Nanobody design against a predicted Neisseriaceae ester cyclase

The target is a predicted ester cyclase from Neisseriaceae, and the sequence used here may be one domain of it. The site combines a helical stretch, rich in small and nonpolar side chains, with nearby loops and a few strand residues.

Target sequence: MTLTPNQQNVVDFYDMVFNQHKAAEAAEQYLADDYIQHNPTLADGKDGFVASVSPILAAVPTLRAEIKRVIAQDDLVVLHVHMKMHEADIGKAIVDIFRVNADGKLSEHWDVIQDIPEQAANGNGMF

The binder is a nanobody of 123 residues, starting from this sequence: QVQLQESGGGLVQAGGSLRLSCAASGQTLINFLVGWFRQAPGKEREFVALIIWIDGNTYYADSVQGRFTISRDNAETTVYLQMNSLKPEDTAVYYCAAKDLRDTDYDDLFNYWGQGTQVTVSS

Predicted starting complex, target first:
């Protein structure tokens, strides 16, 4: 599967943060200086992203994120993600939306996060 | 600018339950990431559970998953840790800690810490 440059940048950023736990380095390399955060649980800006995410990553060194789907339209890249705190965790289903600017930097972010329930009305799973 | 005080610790038999409370003063916890950590004698402080107040998302260490539940009160001043099926290895001082989500300084991961409450689980 071949990703566009924008898709690759978003995937590499996400992996560096949530699988390598290198939030400050990822933010410096991939986030725009005018980065805008829409998740109400994260502080705004590049430094806000790092300050908000780093406590969780430090507390949970086994946290991992598996990207299930990458979708793009215009300057937006969407990730469909299974995030687990540890190997046995049923985890969370996440959709992250990133805007990528003309320089290839991530400039804006939205997300939705759903806890994966143990019971479901269908047998298809969430991914 | 927020002060945290833990309570609810004590001595309990293995298999028993305890509920810890973390009460905030100075301001409410609505803009905070709040966690429970524990430290057994001679060991490093370790993560137990975490809640993001605004959306209620919770995170648990593998060692407590399914046994402990973190929750929050409607008054936005108290976080709870319900500890069930306690084991001797849960014996530790339990600390409440918080991070202001509006703060962009990341030199300190959690800025506010309580004094701790002792939990002792006898076999």
């Amino acid at each position: 599967m071949t990703l566009t440059p924008n898709q690759q940048n978003v995937v590499d950023f996400y992996d560096m943060v949530f699988n390598q736990h290198k939030a400050a380095e990822a933010a410096e390399q991939y986030l725009a200086d005018d980065y805008i955060q829409h998740n109400p649980t994260l502080a705004d800006g590049k430094d806000g992203f790092v300050a908000s995410v780093s406590p969780i990553l430090a507390a949970v060194p086994t946290l991992r994120a598996e990207i299930k789907r990458v979708i793009a339209q215009d300057d937006l890249v969407v990730l469909h993600v299974h995030m687990k705190m540890h190997e046995a965790d049923i985890g969370k289903a996440i959709v992250d939306i990133f805007r990528v600017n003309a320089d290839g930097k991530l400039s804006e972010h939205w997300d939705v996060i759903q806890d994966i329930p143990e019971q479901a009305a269908n047998g298809n799973g969430m991914f | 600018q927020v002060q945290l005080q833990e309570s609810g610790g004590g001595l309990v038999q293995a298999g028993g339950s305890l509920r810890l409370s973390c009460a905030a003063s100075g301001q409410t916890l609505i803009n905070f990431l709040v966690g429970w950590f524990r430290q057994a004698p001679g060991k490093e402080r370790e993560f137990v559970a975490l809640i993001i107040w605004i959306d209620g998302n919770t995170y648990y260490a593998d060692s407590v998953q399914g046994r402990f539940t973190i929750s929050r009160d409607n008054a936005e001043t108290t976080v709870y840790l319900q500890m069930n099926s306690l084991k001797p290895e849960d014996t530790a001082v339990y600390y409440c800690a918080a991070k202001d989500l509006r703060d962009t300084d990341y030199d300190d991961l959690f800025n506010y810490w309580g004094q701790g409450t002792q939990v002792t689980v006898s076999s």

Residues are numbered sequentially along each chain, not by an antibody scheme. All structures and binding effects described here are computed, not measured.

In the starting model, the binder's Leu33 in CDR1 and Thr104, Tyr106, Leu109 and Phe110 in CDR3 cover the helical stretch from target Asp47 to Ile56. CDR2 meets target Thr41, Met85 and Lys92, while the framework reaches target Ala59, Val60 and His86. Each mutant is made from the best design so far and compared with it.

Once L33Y and L50W are introduced, binding is expected to fall sharply relative to the starting design. Binder Leu33 originally rests against target Pro55 and Ile56, and binder Leu50 grazes Ile56. The mutant cannot be placed reliably on the target. Two larger aromatic side chains may crowd this patch, but their effects cannot be separated.

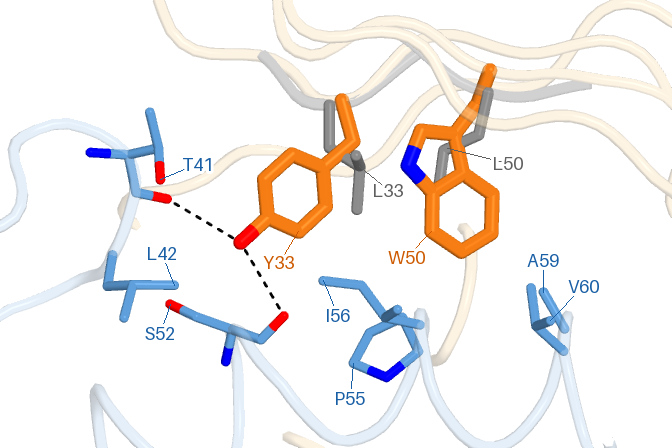
L33Y and L50W are shown near target Pro55, Ile56 and their neighbours, with old side chains in gray, new ones in orange and target residues in blue. Here and below, any dashes link polar atoms that lie close in one sampled model; the description keeps to bonds found in a majority of the models.

Binding-wise, the mutant with D55S and K99E is predicted to be impaired. Binder Ser55 keeps the aspartate's contact with target Thr41, and Glu99 settles against target Pro55, which the lysine only brushes. Elsewhere the binder gains a hydrogen bond to target His86 and a contact with Ser52, but loses one with Gly48. These shifts do not clearly explain the decline.

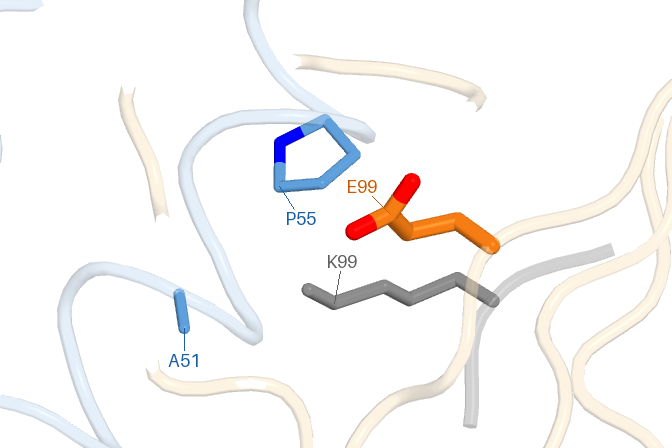
K99E is shown with target Ala51 and Pro55.

The mutant carrying L109V and F110I should, by prediction, bind far less avidly than the best design so far. Both original side chains lie against target Pro55, and binder Leu109 also meets target Ser54. No dependable bound arrangement emerges afterwards, perhaps because the smaller, beta-branched replacements cover the proline ring poorly.

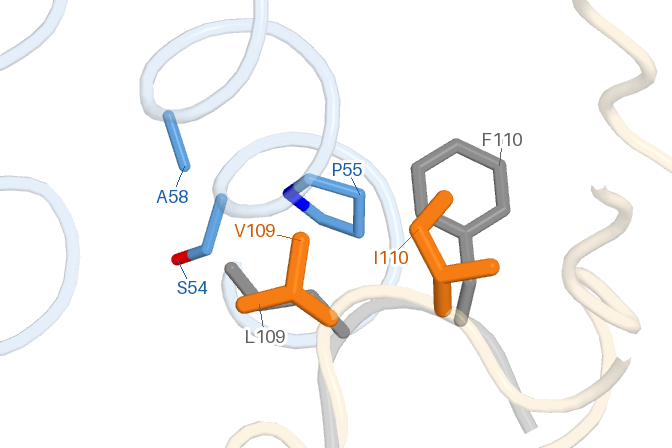
L109V and F110I are shown with target Ser54, Pro55 and Ala58.

The computed consequence of I54V with K99R is weakened binding. Binder Val54 turns a glancing contact with target Thr41 into a fuller one, Arg99 does the same at target Pro55, and binder Leu101 picks up target Ser52. The added contacts leave the loss unexplained, a reminder that more contact need not mean a better design.

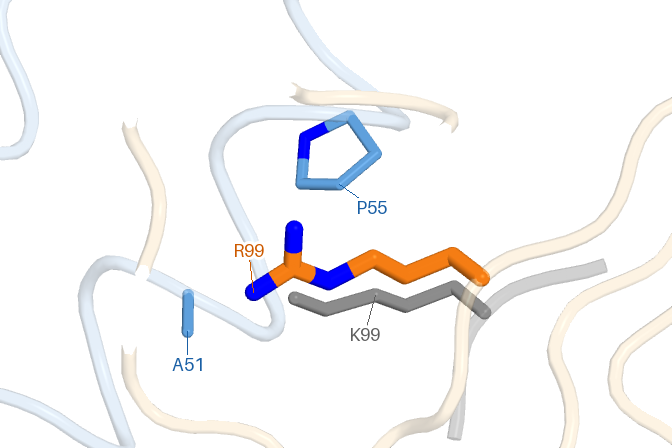
K99R is shown beside target Ala51 and Pro55.

With T58L and Y106E in place, binding is expected to drop steeply. Binder Thr58 has a backbone hydrogen bond with target Lys92, whereas Leu58 hardly reaches that residue. Binder Tyr106 spans target Asp47, Val50 and Ala51, while Glu106 keeps the Val50 contact and brings a negative charge close to Asp47. Both charge repulsion and the lost bond are plausible causes.

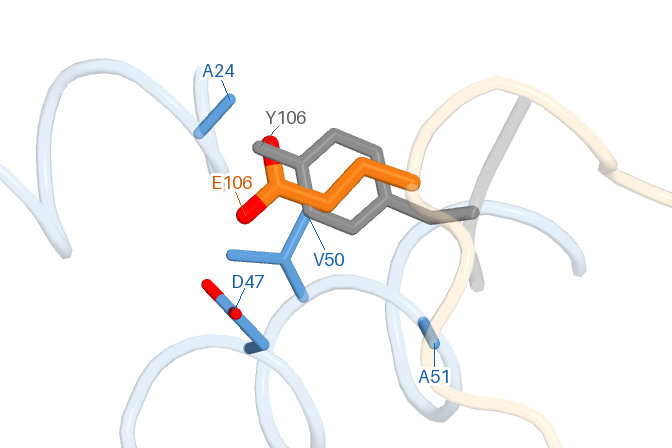
Y106E is shown with target Ala24, Asp47, Val50 and Ala51.

In modelled binding, the mutant with N57D and K99F is severely impaired. Beforehand, binder Asn57 skims target Lys92, Ile113 and Asp115, and binder Lys99 skims target Ala51 and Pro55. The mutant's placement is too uncertain to read new contacts. An acid near Asp115 or a rigid ring beside the helix could be responsible.

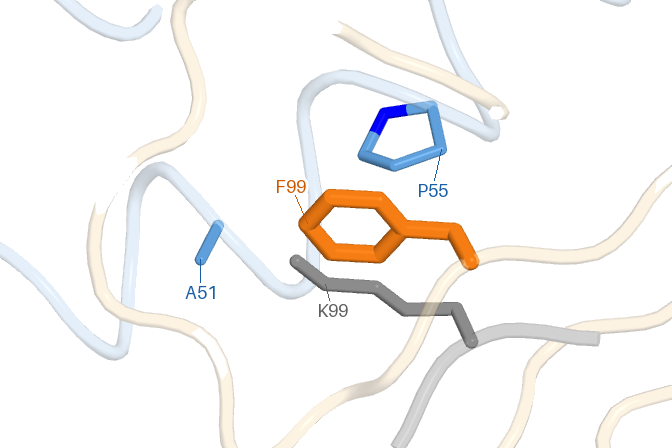
K99F is shown with target Ala51 and Pro55.

The mutant combining D55Q and Y106L is predicted to bind less avidly than the best design so far. Binder Gln55 still meets target Thr41. Leu106 retains target Val50 and Ala51 but gives up the tyrosine's contact with Asp47, suggesting that leucine replaces only part of what the ring provides. A new contact between binder Gln65 and target His86 apparently does not compensate.

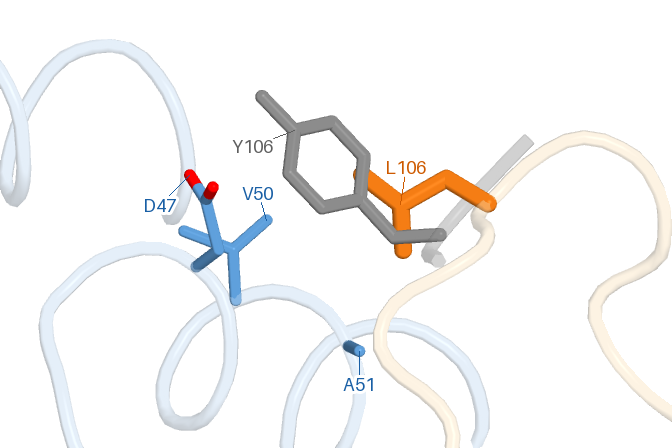
Y106L is shown with target Asp47, Val50 and Ala51.

The predicted consequence of Y59R with F110L is greatly weakened binding. Binder Tyr59 originally lies against target Met85 and Lys92, and binder Phe110 against target Pro55. The mutant yields no trustworthy complex. Arginine may be unwelcome beside a lysine, and leucine may cover proline less well than an aromatic ring does.

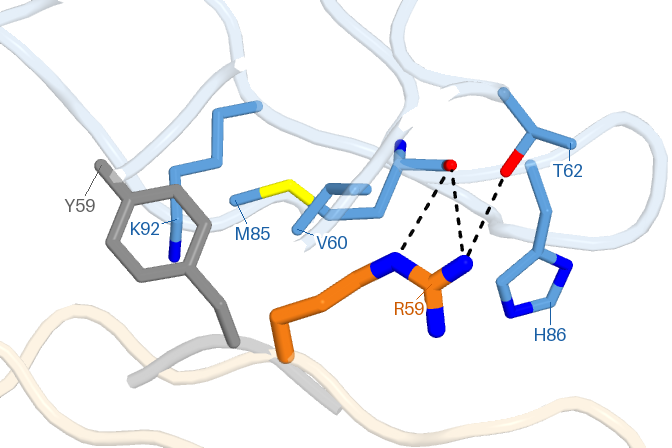
Y59R is shown with target Val60, Thr62, Met85, His86 and Lys92.

Once Y106V and L109V are made, binding is expected to decrease. Each shorter side chain loses reach: binder Val106 keeps target Val50 and Ala51 but drops Asp47, and binder Val109 keeps target Pro55 but drops Ser54. The decline is milder than when L109V accompanies F110I, which hints that losing Phe110 contributes to that earlier result.

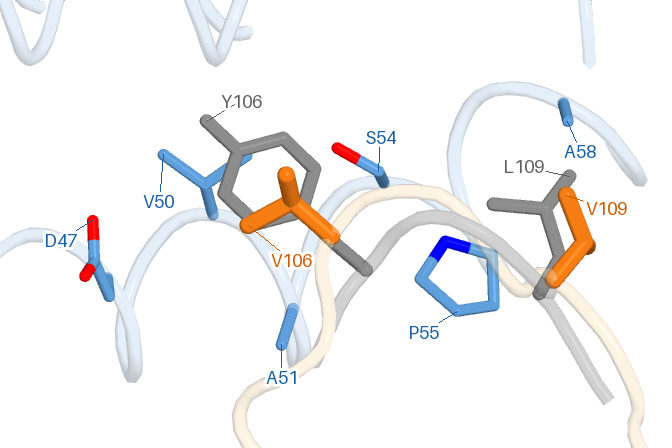
Y106V and L109V are shown with target Asp47, Val50, Ala51, Ser54, Pro55 and Ala58.

As for binding, the mutant with L50Q and L109F is computed to be badly impaired. Binder Leu50 starts at the edge of target Ile56, and binder Leu109 sits on target Ser54 and Pro55. The mutant has no reliable position on the target. A polar amide beside isoleucine or extra bulk against the helix might disturb the fit.

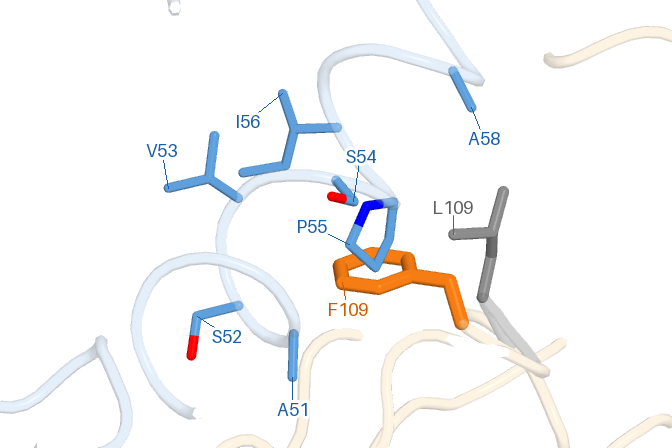
L109F, laid onto the earlier design's pose, is shown with target Ala51 through Ile56 and Ala58.

The mutant bearing L33V and K99W is expected to bind much less avidly than the best design so far. The swaps shorten the binder side chain that meets target Pro55 and Ile56, and put a large indole where lysine lightly touches target Ala51 and Pro55. With no credible complex to inspect, lost packing and crowding both remain conjectures.

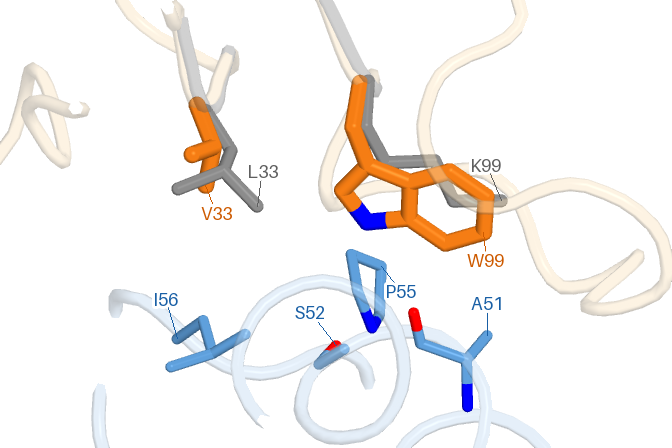
K99W and L33V, laid onto the earlier design's pose, are shown with target Ala51, Ser52, Pro55 and Ile56.

The modelled consequence of I54L with L101S is strengthened binding. Binder Leu54 rests on target Thr41, which the isoleucine only grazes, and binder Tyr59 gains target Ile56. Ser101, like the leucine before it, stays at the fringe of target Thr41, Ala43 and Ser52. CDR2 may be better seated, although Val54 also reaches Thr41 in a poorer mutant, so that contact is not a sufficient explanation. Both swaps are carried forward.

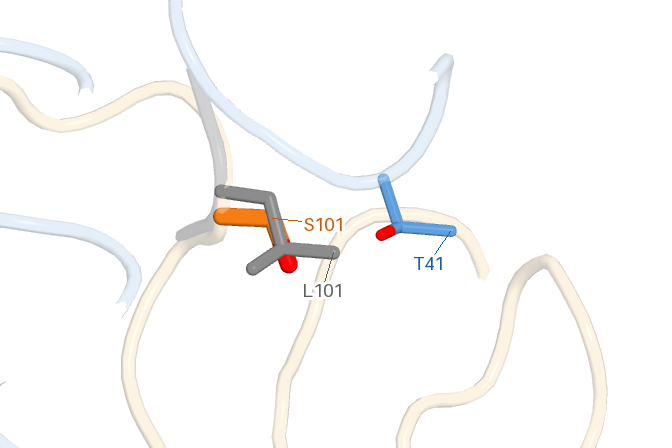
L101S is shown with target Thr41.

Once N31F and D103S are added, binding is expected to increase over the best design so far. Binder residue 31 has no consistent target contact in either form, and residue 103 remains marginal to target Ala43 and Ala51. The benefit may be indirect, through the shape of CDR3: binder Ser101 now forms a backbone-to-backbone hydrogen bond with target Ala43, while binder Lys99 eases away from target Pro55. Both swaps are kept.

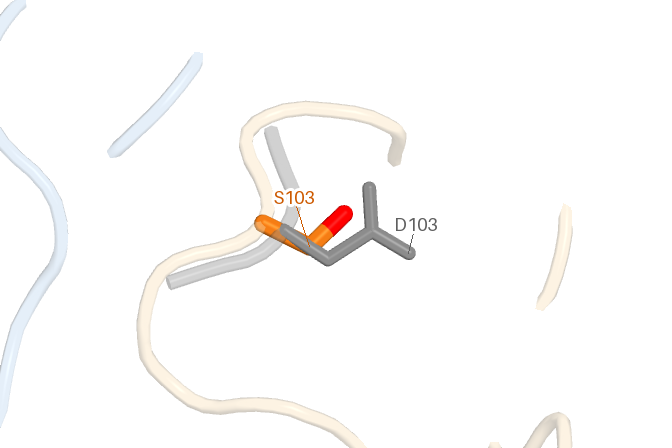
D103S is shown with no target residue close enough to be drawn.

Binding-wise, the mutant with N57T and K99R is predicted to be impaired. Both binder positions move from light to closer contact: Thr57 lies against target Lys92, and Arg99 meets target Ala51 and Pro55, with a hydrogen bond to the Ala51 backbone. Binder Leu50 loses target Ile56, but the contacts offer no clear reason for the net decline.

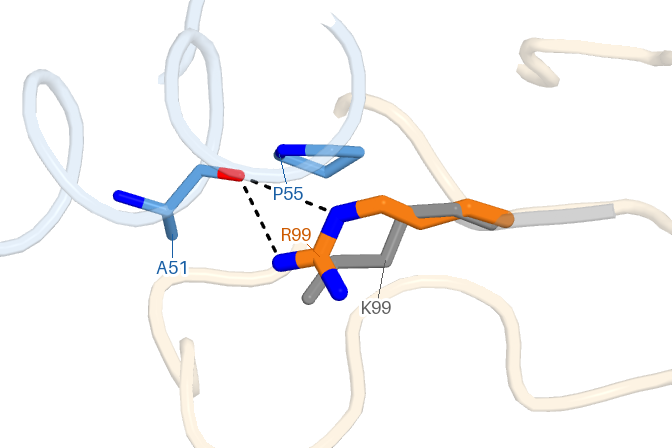
K99R is shown next to target Ala51 and Pro55.

The mutant pairing D55N with Y106L should, as modelled, bind less avidly than the best design so far. Binder Asn55 preserves the contact with target Thr41, and binder Lys99 regains target Pro55. Leu106 this time holds target Asp47 and Val50 but loses Ala51. Again leucine covers only part of the tyrosine's footprint, though removing the charge of binder Asp55 may also matter.

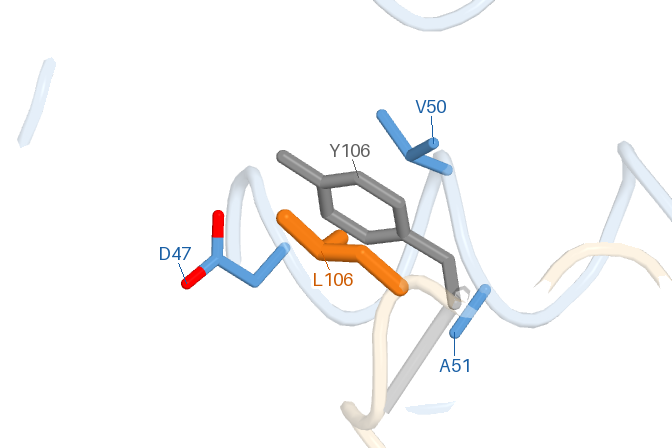
Y106L is shown beside target Asp47, Val50 and Ala51.

The expected consequence of N57S with S101L is roughly preserved binding. Binder Ser57 retains only a faint contact with target Lys92. Restoring binder Leu101 exchanges the backbone hydrogen bond to target Ala43 for contact with target Thr41, which suggests that this bond is replaceable. Neither swap is adopted.

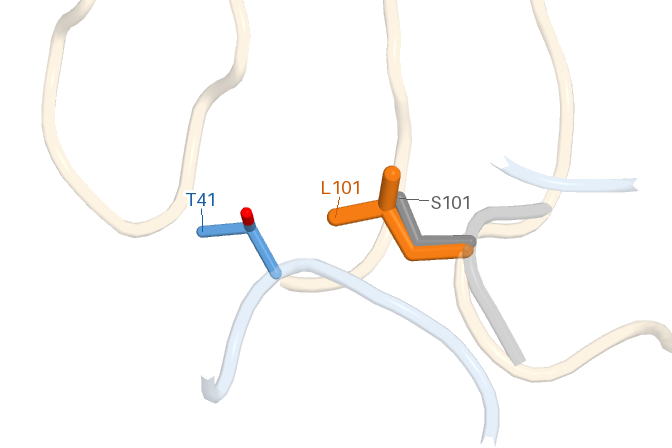
S101L is shown with target Thr41.

With K99R and D108P together, binding is expected to increase over the best design so far. Binder Asp108 has no steady partner on the target, whereas Pro108 nestles against target Ser54, Pro55 and Ala58. Binder Arg99 again bonds to the backbone of target Ala51 and touches Pro55. Farther away, binder Tyr59 gains target Leu63, and binder Tyr60 and Asp62 gain backbone hydrogen bonds with target His86. The binder gives up contacts from Phe47 to target Val60 and from Leu50 to target Ile56, along with a bond from Gln65 to His86. Since the other K99R mutants fare worse, the compact, nonpolar proline is the likelier contributor, though it is not tested alone. Both swaps are carried forward.

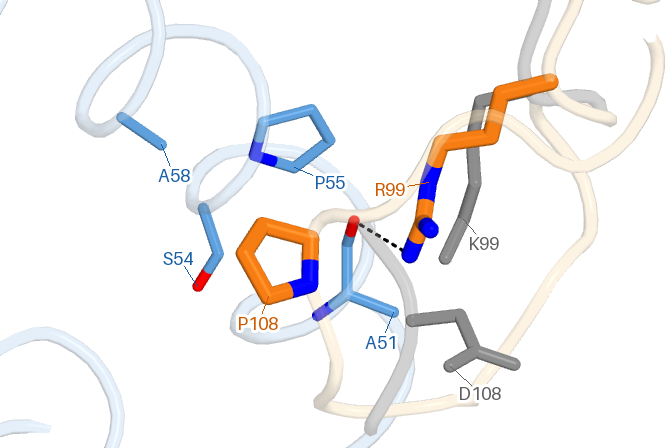
K99R and D108P are shown with target Ala51, Ser54, Pro55 and Ala58.

In predicted binding, the mutant with S101L and P108K is impaired. Binder residue 101 now only skirts target Thr41, Leu42, Ala43 and Ser52, whether serine or leucine. Lys108 loses the proline's contacts with the helix. The contact with target Leu63 and the backbone bonds with His86 also go, while contacts with target Val60 and Ile56 return and binder Asp62 bonds differently to His86. Because S101L appears earlier in a roughly neutral mutant, losing the proline is the more probable cause. Neither swap is kept.

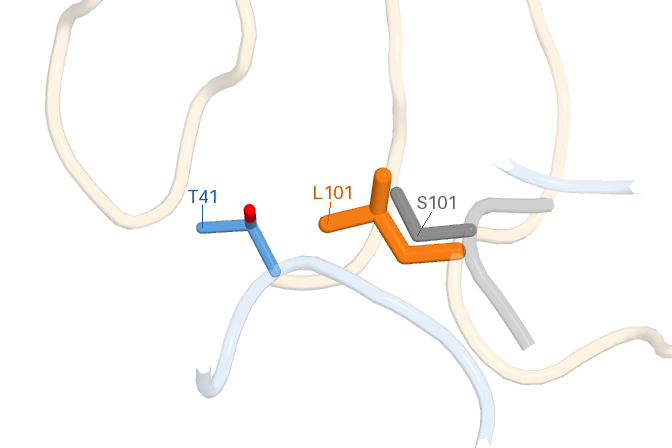
S101L is shown beside target Thr41.

The best design overall carries N31F, I54L, K99R, L101S, D103S and D108P. It is predicted to bind far better than the starting design, and its interface is modelled with confidence.

Final sequence: QVQLQESGGGLVQAGGSLRLSCAASGQTLIFFLVGWFRQAPGKEREFVALIIWLDGNTYYADSVQGRFTISRDNAETTVYLQMNSLKPEDTAVYYCAARDSRSTDYDPLFNYWGQGTQVTVSS

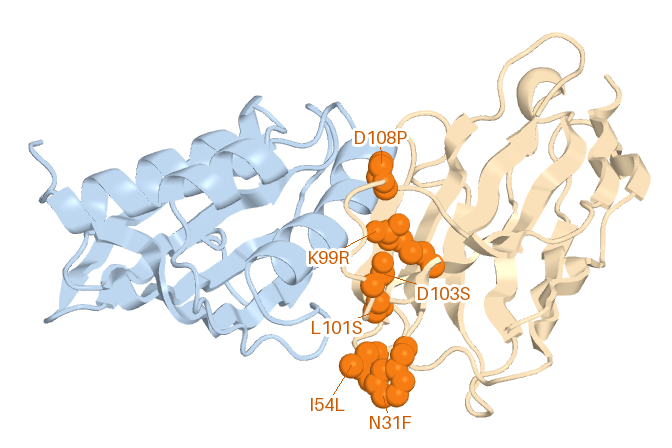
The whole final complex is shown with the target in pale blue, the binder in pale orange and side chains that differ from the start as orange spheres.

Against this target, the predictions favor close, largely nonpolar coverage of the helix around Pro55. In the final model, binder Leu33, Arg99 and Pro108 meet that residue, and the arginine also bonds to the backbone of target Ala51, though it appears in an improved mutant only alongside Pro108. Binder position 106 is best left as tyrosine, which contacts target Ala24, Asp47 and Val50 and forms a hydrogen bond with Asp47. Binder Leu109 and Phe110 are not among the final model's main contacts, but every mutant altering them fares worse.

Away from the helix, the predictions favor binder Ile52, Leu54 and Asp55 around target Thr41, and hydrogen bonds from binder Asn57 and Thr58 to target Lys92. The aromatic binder Tyr59 bridges target Ile56, Leu63, Met85 and Lys92. The framework contributes too, with Phe47 against target Ala59, Tyr60 and Asp62 bonding to target His86, and Gln65 bonding to target Asp89.

The predictions disfavor an acid or a smaller aliphatic side chain at binder position 106, aromatic bulk or glutamate at 99, lysine in place of Pro108, and the tested replacements of Leu33, Leu50, Asp55, Thr58 and Tyr59. Because every mutant carries a pair of swaps, each of these single-position preferences remains an inference.